The starting design is a 70-residue helical minibinder that lays its first two helices against a MarR family DNA-binding transcriptional regulator from Actinomycetes.

Target: MGSVADALVHISRLVDRVFADVAREQGLTPQQVHLLCLVDTGAIGMKELAEALDLEKSSLTGLVDRVARRGLITRIPDDHDRRACRVTVTDEGARVSAICHREIIRRLEALADHMADADKETLAKLAAQLSDEPDAVAAPVHTGRIHTGQK

Starting binder: MSLEEQRKELEIELKGGFGTILYIYLSNGGKNKKIAEKFKKMFKEKVKKEVPEELKPLVDEYHEIYLKML

Backbone model:
């Protein structure tokens, strides 16, 4: 396993576990929390939700129905396309969403509580430099020292 | 609540909201960057409506930070 690739997989698993644990404690699946948190940003159409969650229409419909049955979201008509609906958060859904966001951040931060502050700062800075776009981050070039042709 | 305390609470809310949107995008294969950007913008606008004028620049700052992470 490459050291950078191994680290990224490890971090991904840690983050996945935080989200899964928070969801379970609210009686929700991880995918249901994903839906709730997206809808909490504002009322949104089914097409956008399907794209964001990478779901087929029928799978999204079932997911929306289950979360709506919990009283966390509801469908409303789309004023601009009567063949479509929008999904909006309820007051209870907004409350649950806020709990999820706060707990997720608290637990993600706690993953590094054993680390020195300087190391946490370095981790955050280096993570911010990761990108899937060319030239998204200008990294310093060390003259006479760096032999970093890898990436 | 003092303005400094409001700022600290707002930063937690911004990290939670933007961070969750980023996580969902990545968890679903990172296929549709435009839809992730739309949700981040919607979240920004929601939060800006609810904070004092003095804190609105902080919301914009975090939005820019999380745009660079796409």
């Amino acid at each position: 396993m490459g050291s950078v690739a191994d680290a990224l997989v490890h971090i991904s698993r840690l983050v996945d576990r935080v989200f899964a644990d928070v969801a379970r404690e609210q009686g929700l699946t991880p995918q249901q929390v994903h839906l709730l948190c997206l809808v909490d940003t504002g009322a949104i159409g089914m097409k956008e939700l399907a794209e964001a969650l990478d779901l087929e229409k029928s799978s999204l419909t079932g997911l929306v129905d289950r979360v709506a049955r919990r009283g966390l979201i509801t469908r409303i008509p789309d004023d601009h396309d009567r063949r479509a609906c929008r999904v909006t958060v309820t007051d209870e859904g907004a409350r649950v969403s806020a709990i999820c966001h706060r707990e997720i951040i608290r637990r993600l931060e706690a993953l590094a509580d054993h680390m020195a502050d300087a190391d946490k700062e370095t981790l955050a800075k280096l993570a911010a430099q990761l990108s899937d776009e060319p030239d998204a981050v200008a990294a310093p070039v060390h003259t006479g020292r760096i032999h970093t042709g890898q990436k | 609540m003092s303005l400094e305390e409001q700022r600290k609470e707002l930063e937690i809310e911004l990290k939670g909201g933007f961070g969750t949107i980023l996580y969902i995008y990545l968890s679903n294969g990172g296929k549709n960057k435009k839809i992730a950007e739309k949700f981040k913008k919607m979240f920004k606008e929601k939060v800006k409506k609810e904070v004092p004028e003095e804190l609105k620049p902080l919301v914009d700052e975090y939005h820019e930070i999380y745009l660079k992470m796409l």

Helix 1 of the binder lies across target Phe19, His34, Cys37 and His101, while helix 2 covers target Leu38, Thr41, Ile44 and Ala52. All structures and binding outcomes here are computed predictions, not measurements. Each trial mutates the best design so far, called the template.

The first trial is Tyr23Glu/Asn32Gln/Met42Gln. Binder Tyr23 rests on target Val15, Phe19 and His34 and hydrogen-bonds to Asp16; Asn32 bonds to target Glu51, and Met42 covers target Thr41, Gly42 and Ile44. The result is a looser predicted binder. Glu23 retains only target Phe19, and Gln42 merely grazes its site, suggesting lost nonpolar coverage.

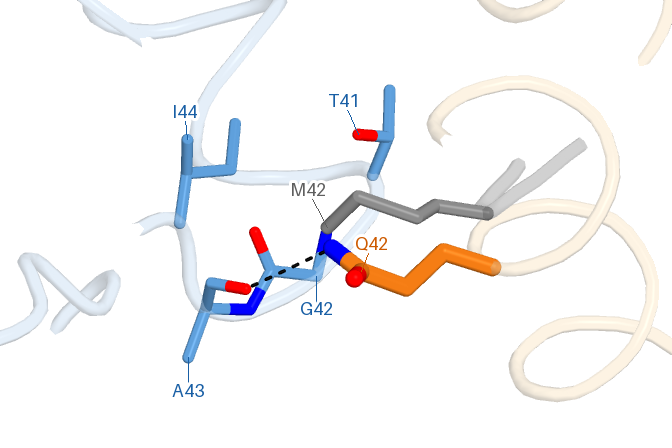
Met42Gln near target Thr41 and Ile44, with the old side chain gray, the new one orange and target residues blue. Dashes in these pictures mark polar contacts in a single prediction; the description keeps to bonds found in a majority of the models.

In Gly17Ser/Asn28Phe/Ile35Val, the original glycine brushes target His101, the asparagine bonds to the backbone of target Ala52, and the isoleucine lies on target Glu48 and Ala52. Predicted binding falls sharply. No reliable complex emerges, so the cause is uncertain.

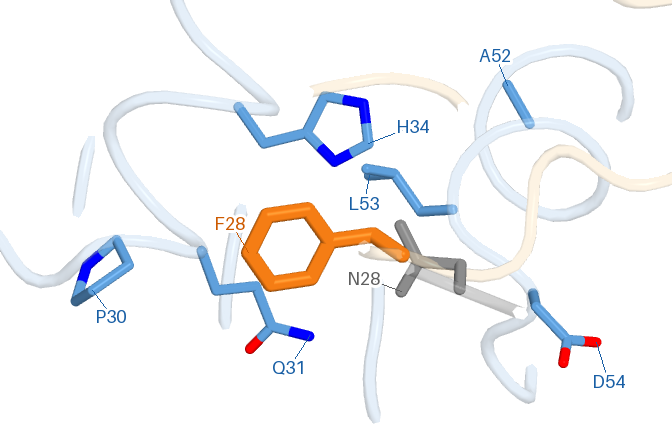
Asn28Phe near target His34, Ala52 and Leu53.

Gly16Asp/Lys33Phe replaces a glycine grazing target His101 and Ile105 and a lysine paired with target Glu133. With these in place, the binder is predicted to underperform the template badly. Its placement is unresolved; a charge crowded against target Ile105 is one possible cause.

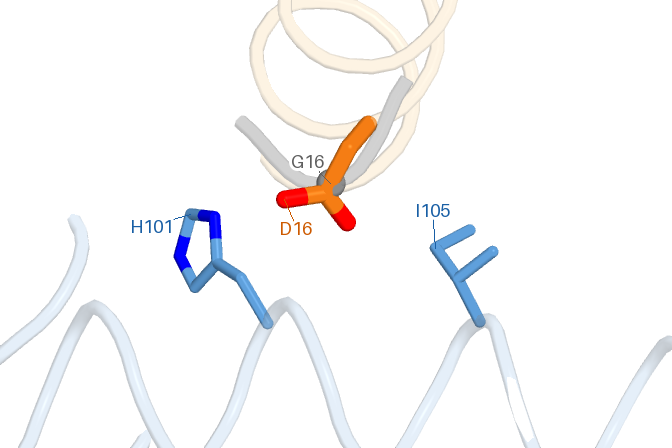
Gly16Asp near target His101 and Ile105.

Ile21Gln/Lys46Leu alters light contact with target Leu38 and Thr41 and the lysine's salt bridge and backbone hydrogen bond to target Asp40. Modelled binding is greatly weakened. No dependable pose results, but leucine can make neither of those polar bonds.

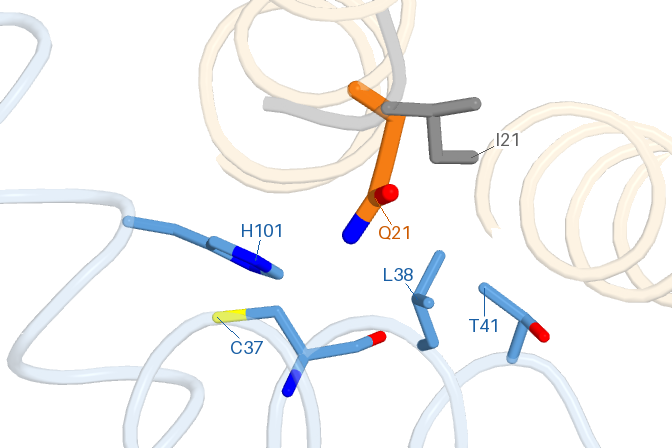
Ile21Gln overlaid on the template's pose, near target Leu38 and Thr41.

Tyr23His/Lys38Arg/Phe39Trp revisits binder Tyr23 along with Lys38, which pairs with target Glu48, and Phe39, seated among target Leu38, Ile44, Leu49 and Ala52. Expected affinity is much lower. The model finds no convincing arrangement; tryptophan may be too large for this site.

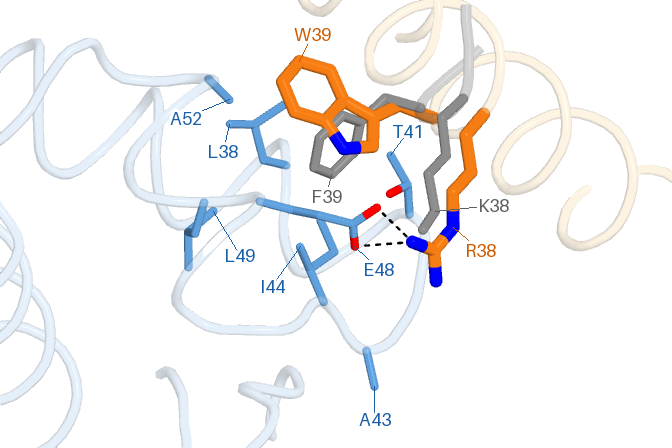
Phe39Trp/Lys38Arg near target Leu38, Ile44 and Glu48.

Gly16Asn/Thr20Tyr/Lys33Arg changes binder Gly16 and Lys33 again, plus Thr20, which sits against target Phe19, Cys37 and His101. Predicted affinity worsens greatly. Tyr20 reaches target His34, but the binder shifts and loses contact with target Arg102, as though the larger residues pry it out of position.

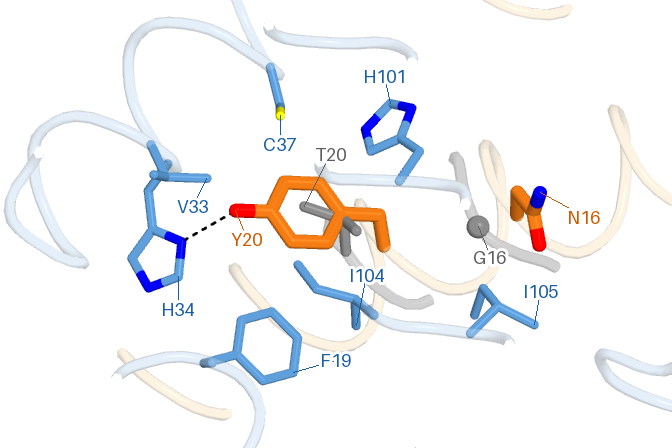
Thr20Tyr/Gly16Asn near target Phe19, His34, His101 and Ile105.

Ala36Tyr/Phe43Tyr replaces an alanine with no lasting target contact and a phenylalanine on target Thr41. This gives a much tighter predicted binder, which becomes the template. Tyr36 lies against target Leu38 and Ala52 and hydrogen-bonds to the Ala52 backbone, while Tyr43 stays on target Thr41. Binder Glu13 also gains a salt bridge to target Arg102. Filling vacant space at position 36 is the likeliest explanation, though neither mutation is tested alone.

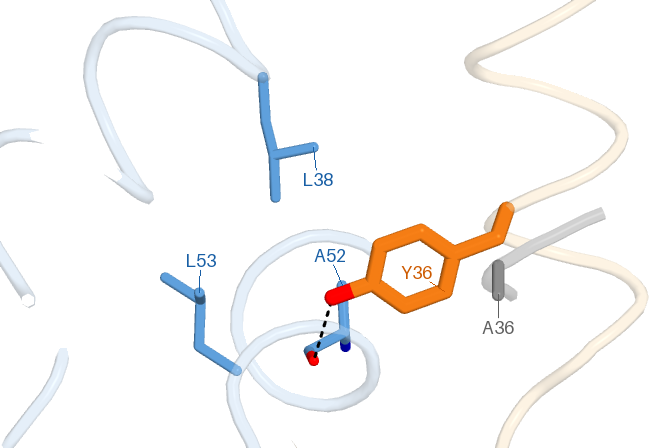
Ala36Tyr near target Leu38, Ala52 and Leu53.

Glu13Tyr/Ser27Thr/Lys46Tyr changes the glutamate bonded to target His101 and Arg102, a serine skimming target His34, and the lysine holding target Asp40. Computed binding drops steeply. Neither tyrosine engages the target firmly, and Thr27's closer contact with target His34 apparently cannot repay the lost salt bridges.

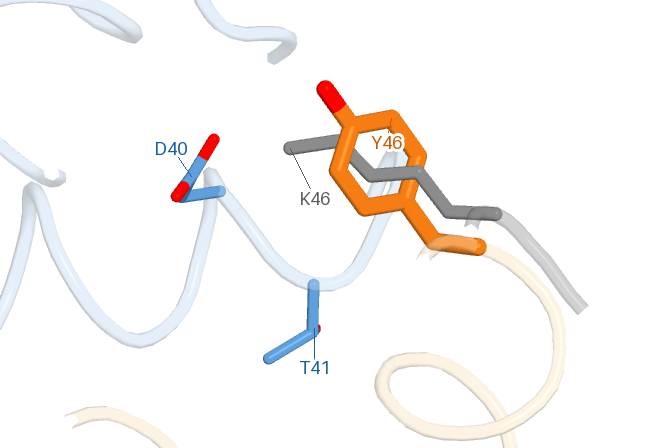
Lys46Tyr near target Asp40 and Thr41.

In Lys15Arg/Asn28Thr/Lys40Ala, neither lysine has a steady partner in the template, while the asparagine bonds to target His34 and touches Leu53. The variant is predicted to outperform the template and replaces it. Arg15 reaches target Ile105, Thr28 bonds to the backbone of target Ala52, and Ala40 makes no lasting contact. Either new interaction may help, even though binder Glu13 loses its salt bridge.

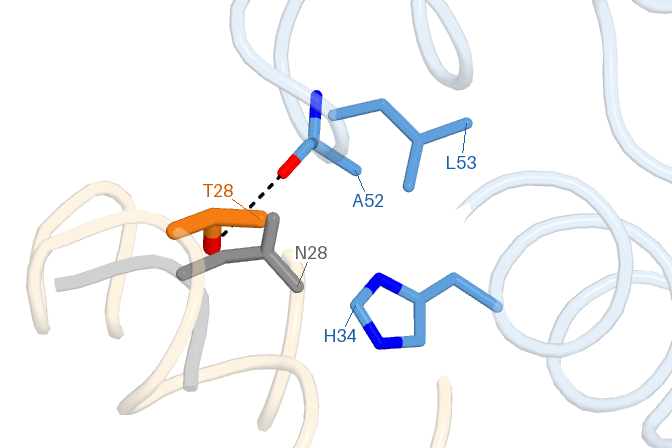
Asn28Thr near target His34, Ala52 and Leu53.

Thr20Leu/Tyr43Ser replaces residues resting on target Cys37 and His101, and on target Thr41, respectively. Modelled binding is weakened. Leu20 adds target Phe19 and Ile104, and Ser43 still meets target Thr41, so the contacts do not explain the loss.

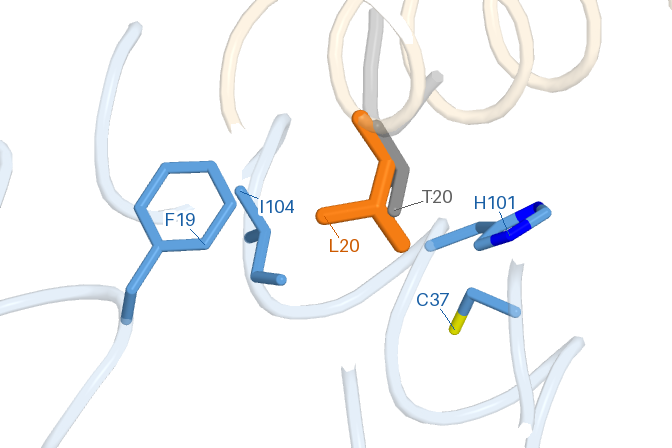
Thr20Leu near target Phe19, Cys37, His101 and Ile104.

Arg15Val/Ile24Ser/Lys31His changes the arginine on target Ile105, an isoleucine spanning target His34 and Leu38, and a lysine paired with target Asp54. Expected affinity is far lower. Ser24 hydrogen-bonds to target His34 but no longer reaches Leu38, and His31 loses the salt bridge; both losses plausibly contribute.

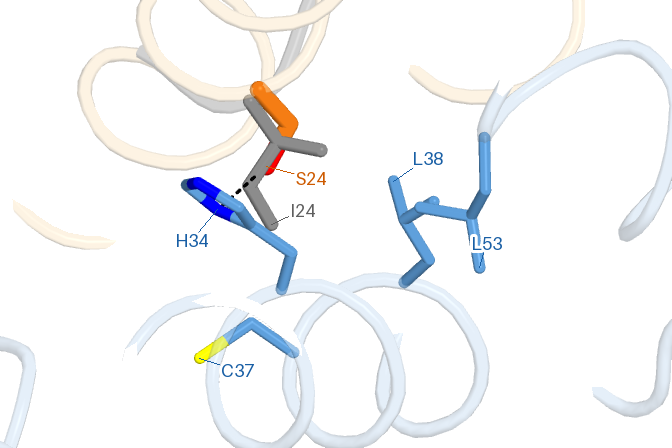
Ile24Ser near target His34 and Leu38.

Ile24Arg/Tyr36Val/Phe39Leu alters three binder residues that all touch target Leu38. Predicted affinity worsens severely. No trustworthy pose remains, probably because this hydrophobic cluster tolerates added charge and lost rings poorly.

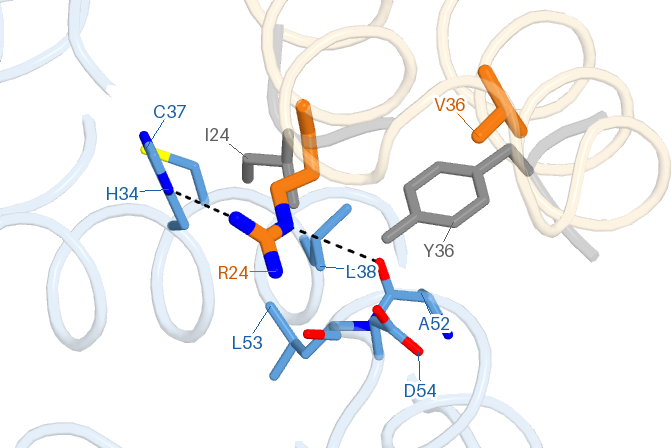
Ile24Arg/Tyr36Val near target His34, Leu38 and Ala52.

Arg15Lys/Ile21Phe/Asn32His replaces residues contacting target Ile105, Thr41 and the Glu51 backbone, respectively. The outcome is a much looser predicted binder. Those contacts survive and Phe21 adds target Leu38, leaving no evident cause.

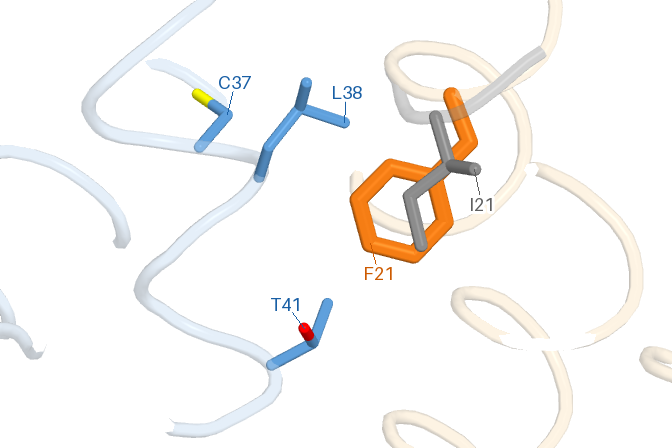
Ile21Phe near target Cys37, Leu38 and Thr41.

Thr20Ile/Ile24Thr/Phe39Leu changes the residue on target Cys37 and His101 and two of those around target Leu38. Computed binding goes down greatly. Ile20 adds target Phe19 and Ile104, and Thr24 bonds to target His34, but Leu39 and binder Thr28 both let go of target Ala52. A less complete hydrophobic cluster may be responsible.

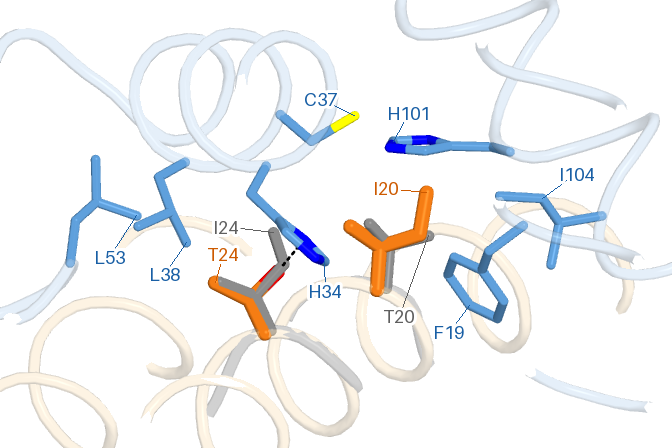
Thr20Ile/Ile24Thr near target His34, Cys37, Leu38 and His101.

Ile24Phe/Met42Phe substitutes rings for the side chains on target His34 and Leu38, and on target Thr41 and Gly42. The variant is predicted to fall far short of the template. Phe24 leaves target Leu38 for Phe19, Val33 and Cys37, and the binder moves. Since smaller and charged replacements also accompany losses, position 24 seems to need isoleucine's shape as well as its hydrophobicity.

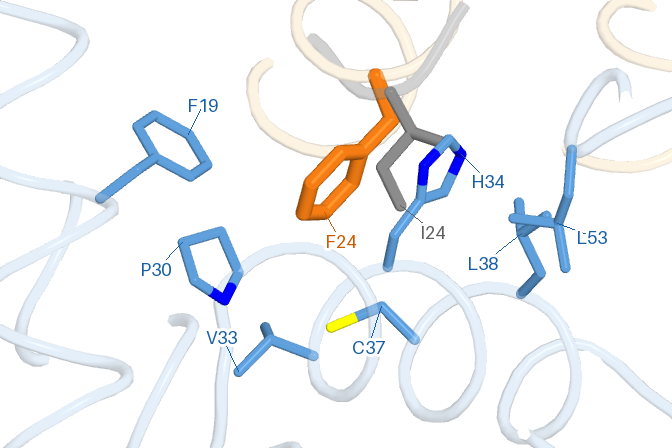
Ile24Phe near target Phe19, His34, Cys37 and Leu38.

Arg15Tyr/Ser27Thr/Tyr36Phe changes the residues at target Ile105 and His34 and the tyrosine bonded to the backbone of target Ala52. Modelled binding is greatly weakened. The packing persists, but Phe36 lacks the hydroxyl for that bond. This suggests the hydroxyl matters, although the accompanying mutations may share the blame.

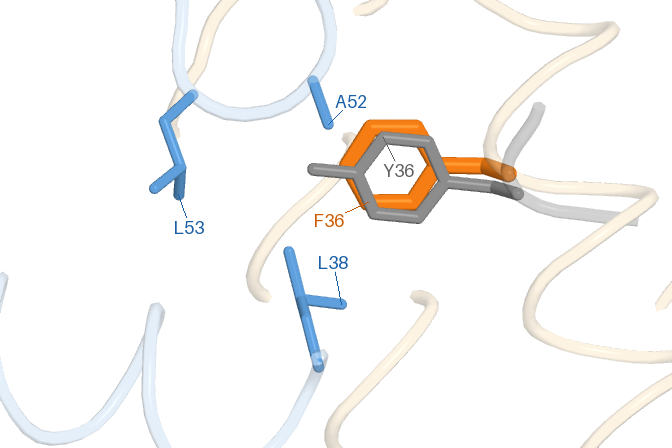
Tyr36Phe near target Leu38, Ala52 and Leu53.

Gln6Ile/Gly19Leu/His63Ala replaces three binder residues without steady target contacts. Expected affinity is higher, and the variant becomes the template. Leu19 settles against target Phe19 and Leu108, and binder Arg15 gains a salt bridge to target Glu109. Ile6 and Ala63 make no lasting contact, so covering that hydrophobic patch is the probable benefit, perhaps aided by leucine's greater helix propensity than glycine.

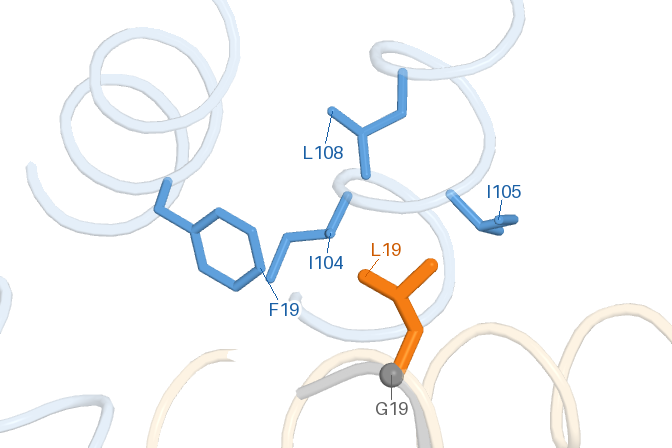
Gly19Leu near target Phe19, Ile105 and Leu108.

Leu19Tyr/Asn32Tyr replaces that leucine on target Phe19 and Leu108 and the asparagine bonded to the backbone of target Glu51. Predicted affinity worsens. Tyr19 trades target Phe19 for Ile105, while Tyr32 trades its backbone bond for one to target Asp54. Either ring may fit less well than its smaller predecessor.

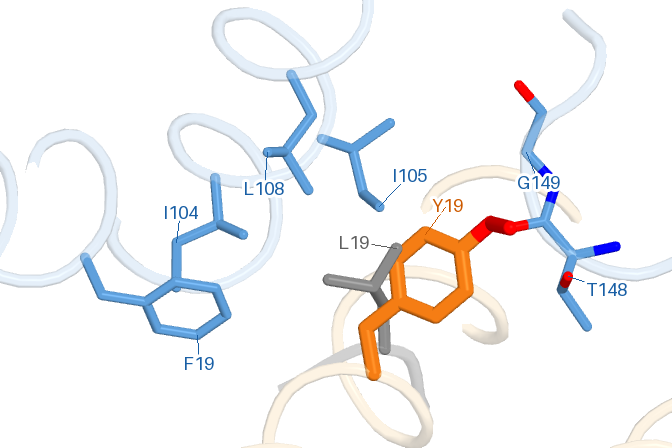
Leu19Tyr near target Phe19, Ile105 and Leu108.

The best design therefore carries Gln6Ile/Lys15Arg/Gly19Leu/Asn28Thr/Ala36Tyr/Lys40Ala/Phe43Tyr/His63Ala. It has a confidently modelled interface and is predicted to bind far better than the starting design.

Final binder: MSLEEIRKELEIELRGGFLTILYIYLSTGGKNKKIYEKFAKMYKEKVKKEVPEELKPLVDEYAEIYLKML

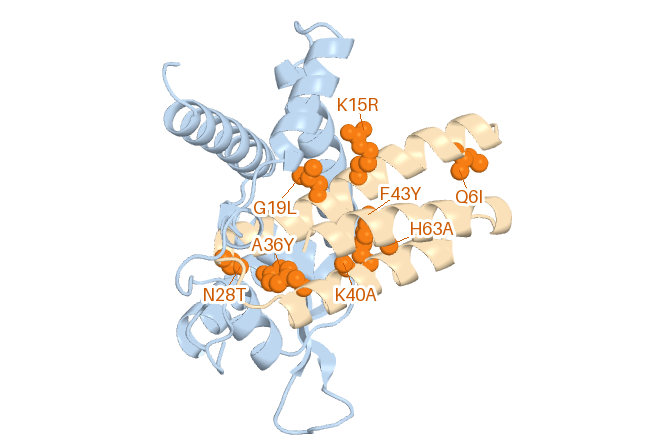
The final complex, with the target pale blue, the binder pale orange and side chains that differ from the start as orange spheres.

The predictions favor a close-fitting hydrophobic cluster around target Leu38, made by binder Ile24, Tyr36 and Phe39, with the Tyr36 hydroxyl and Thr28 bonding to the backbone of target Ala52. Along helix 1, they favor medium-sized, nonpolar Leu19 against target Phe19 and Leu108, small Thr20 against target Cys37 and His101, and aromatic Tyr23 reaching target Val15 and Asp16. Binder Ile21, Met42 and Tyr43 cover target Thr41. At the rim, positive charges meet the target's acids: binder Arg15 with Glu109, Lys38 with Glu48 and Lys46 with Asp40, while binder Asn32 bonds to the backbone of target Glu51.

Because mutations are tested in groups, these individual preferences remain inferences. The predictions argue against enlarging binder positions 16 and 20, resizing Ile24 or Phe39, putting polar residues in the hydrophobic cluster, and removing the salt bridge at Lys46. They favor filling unoccupied space beside hydrophobic target residues while leaving the well-fitted side chains in place.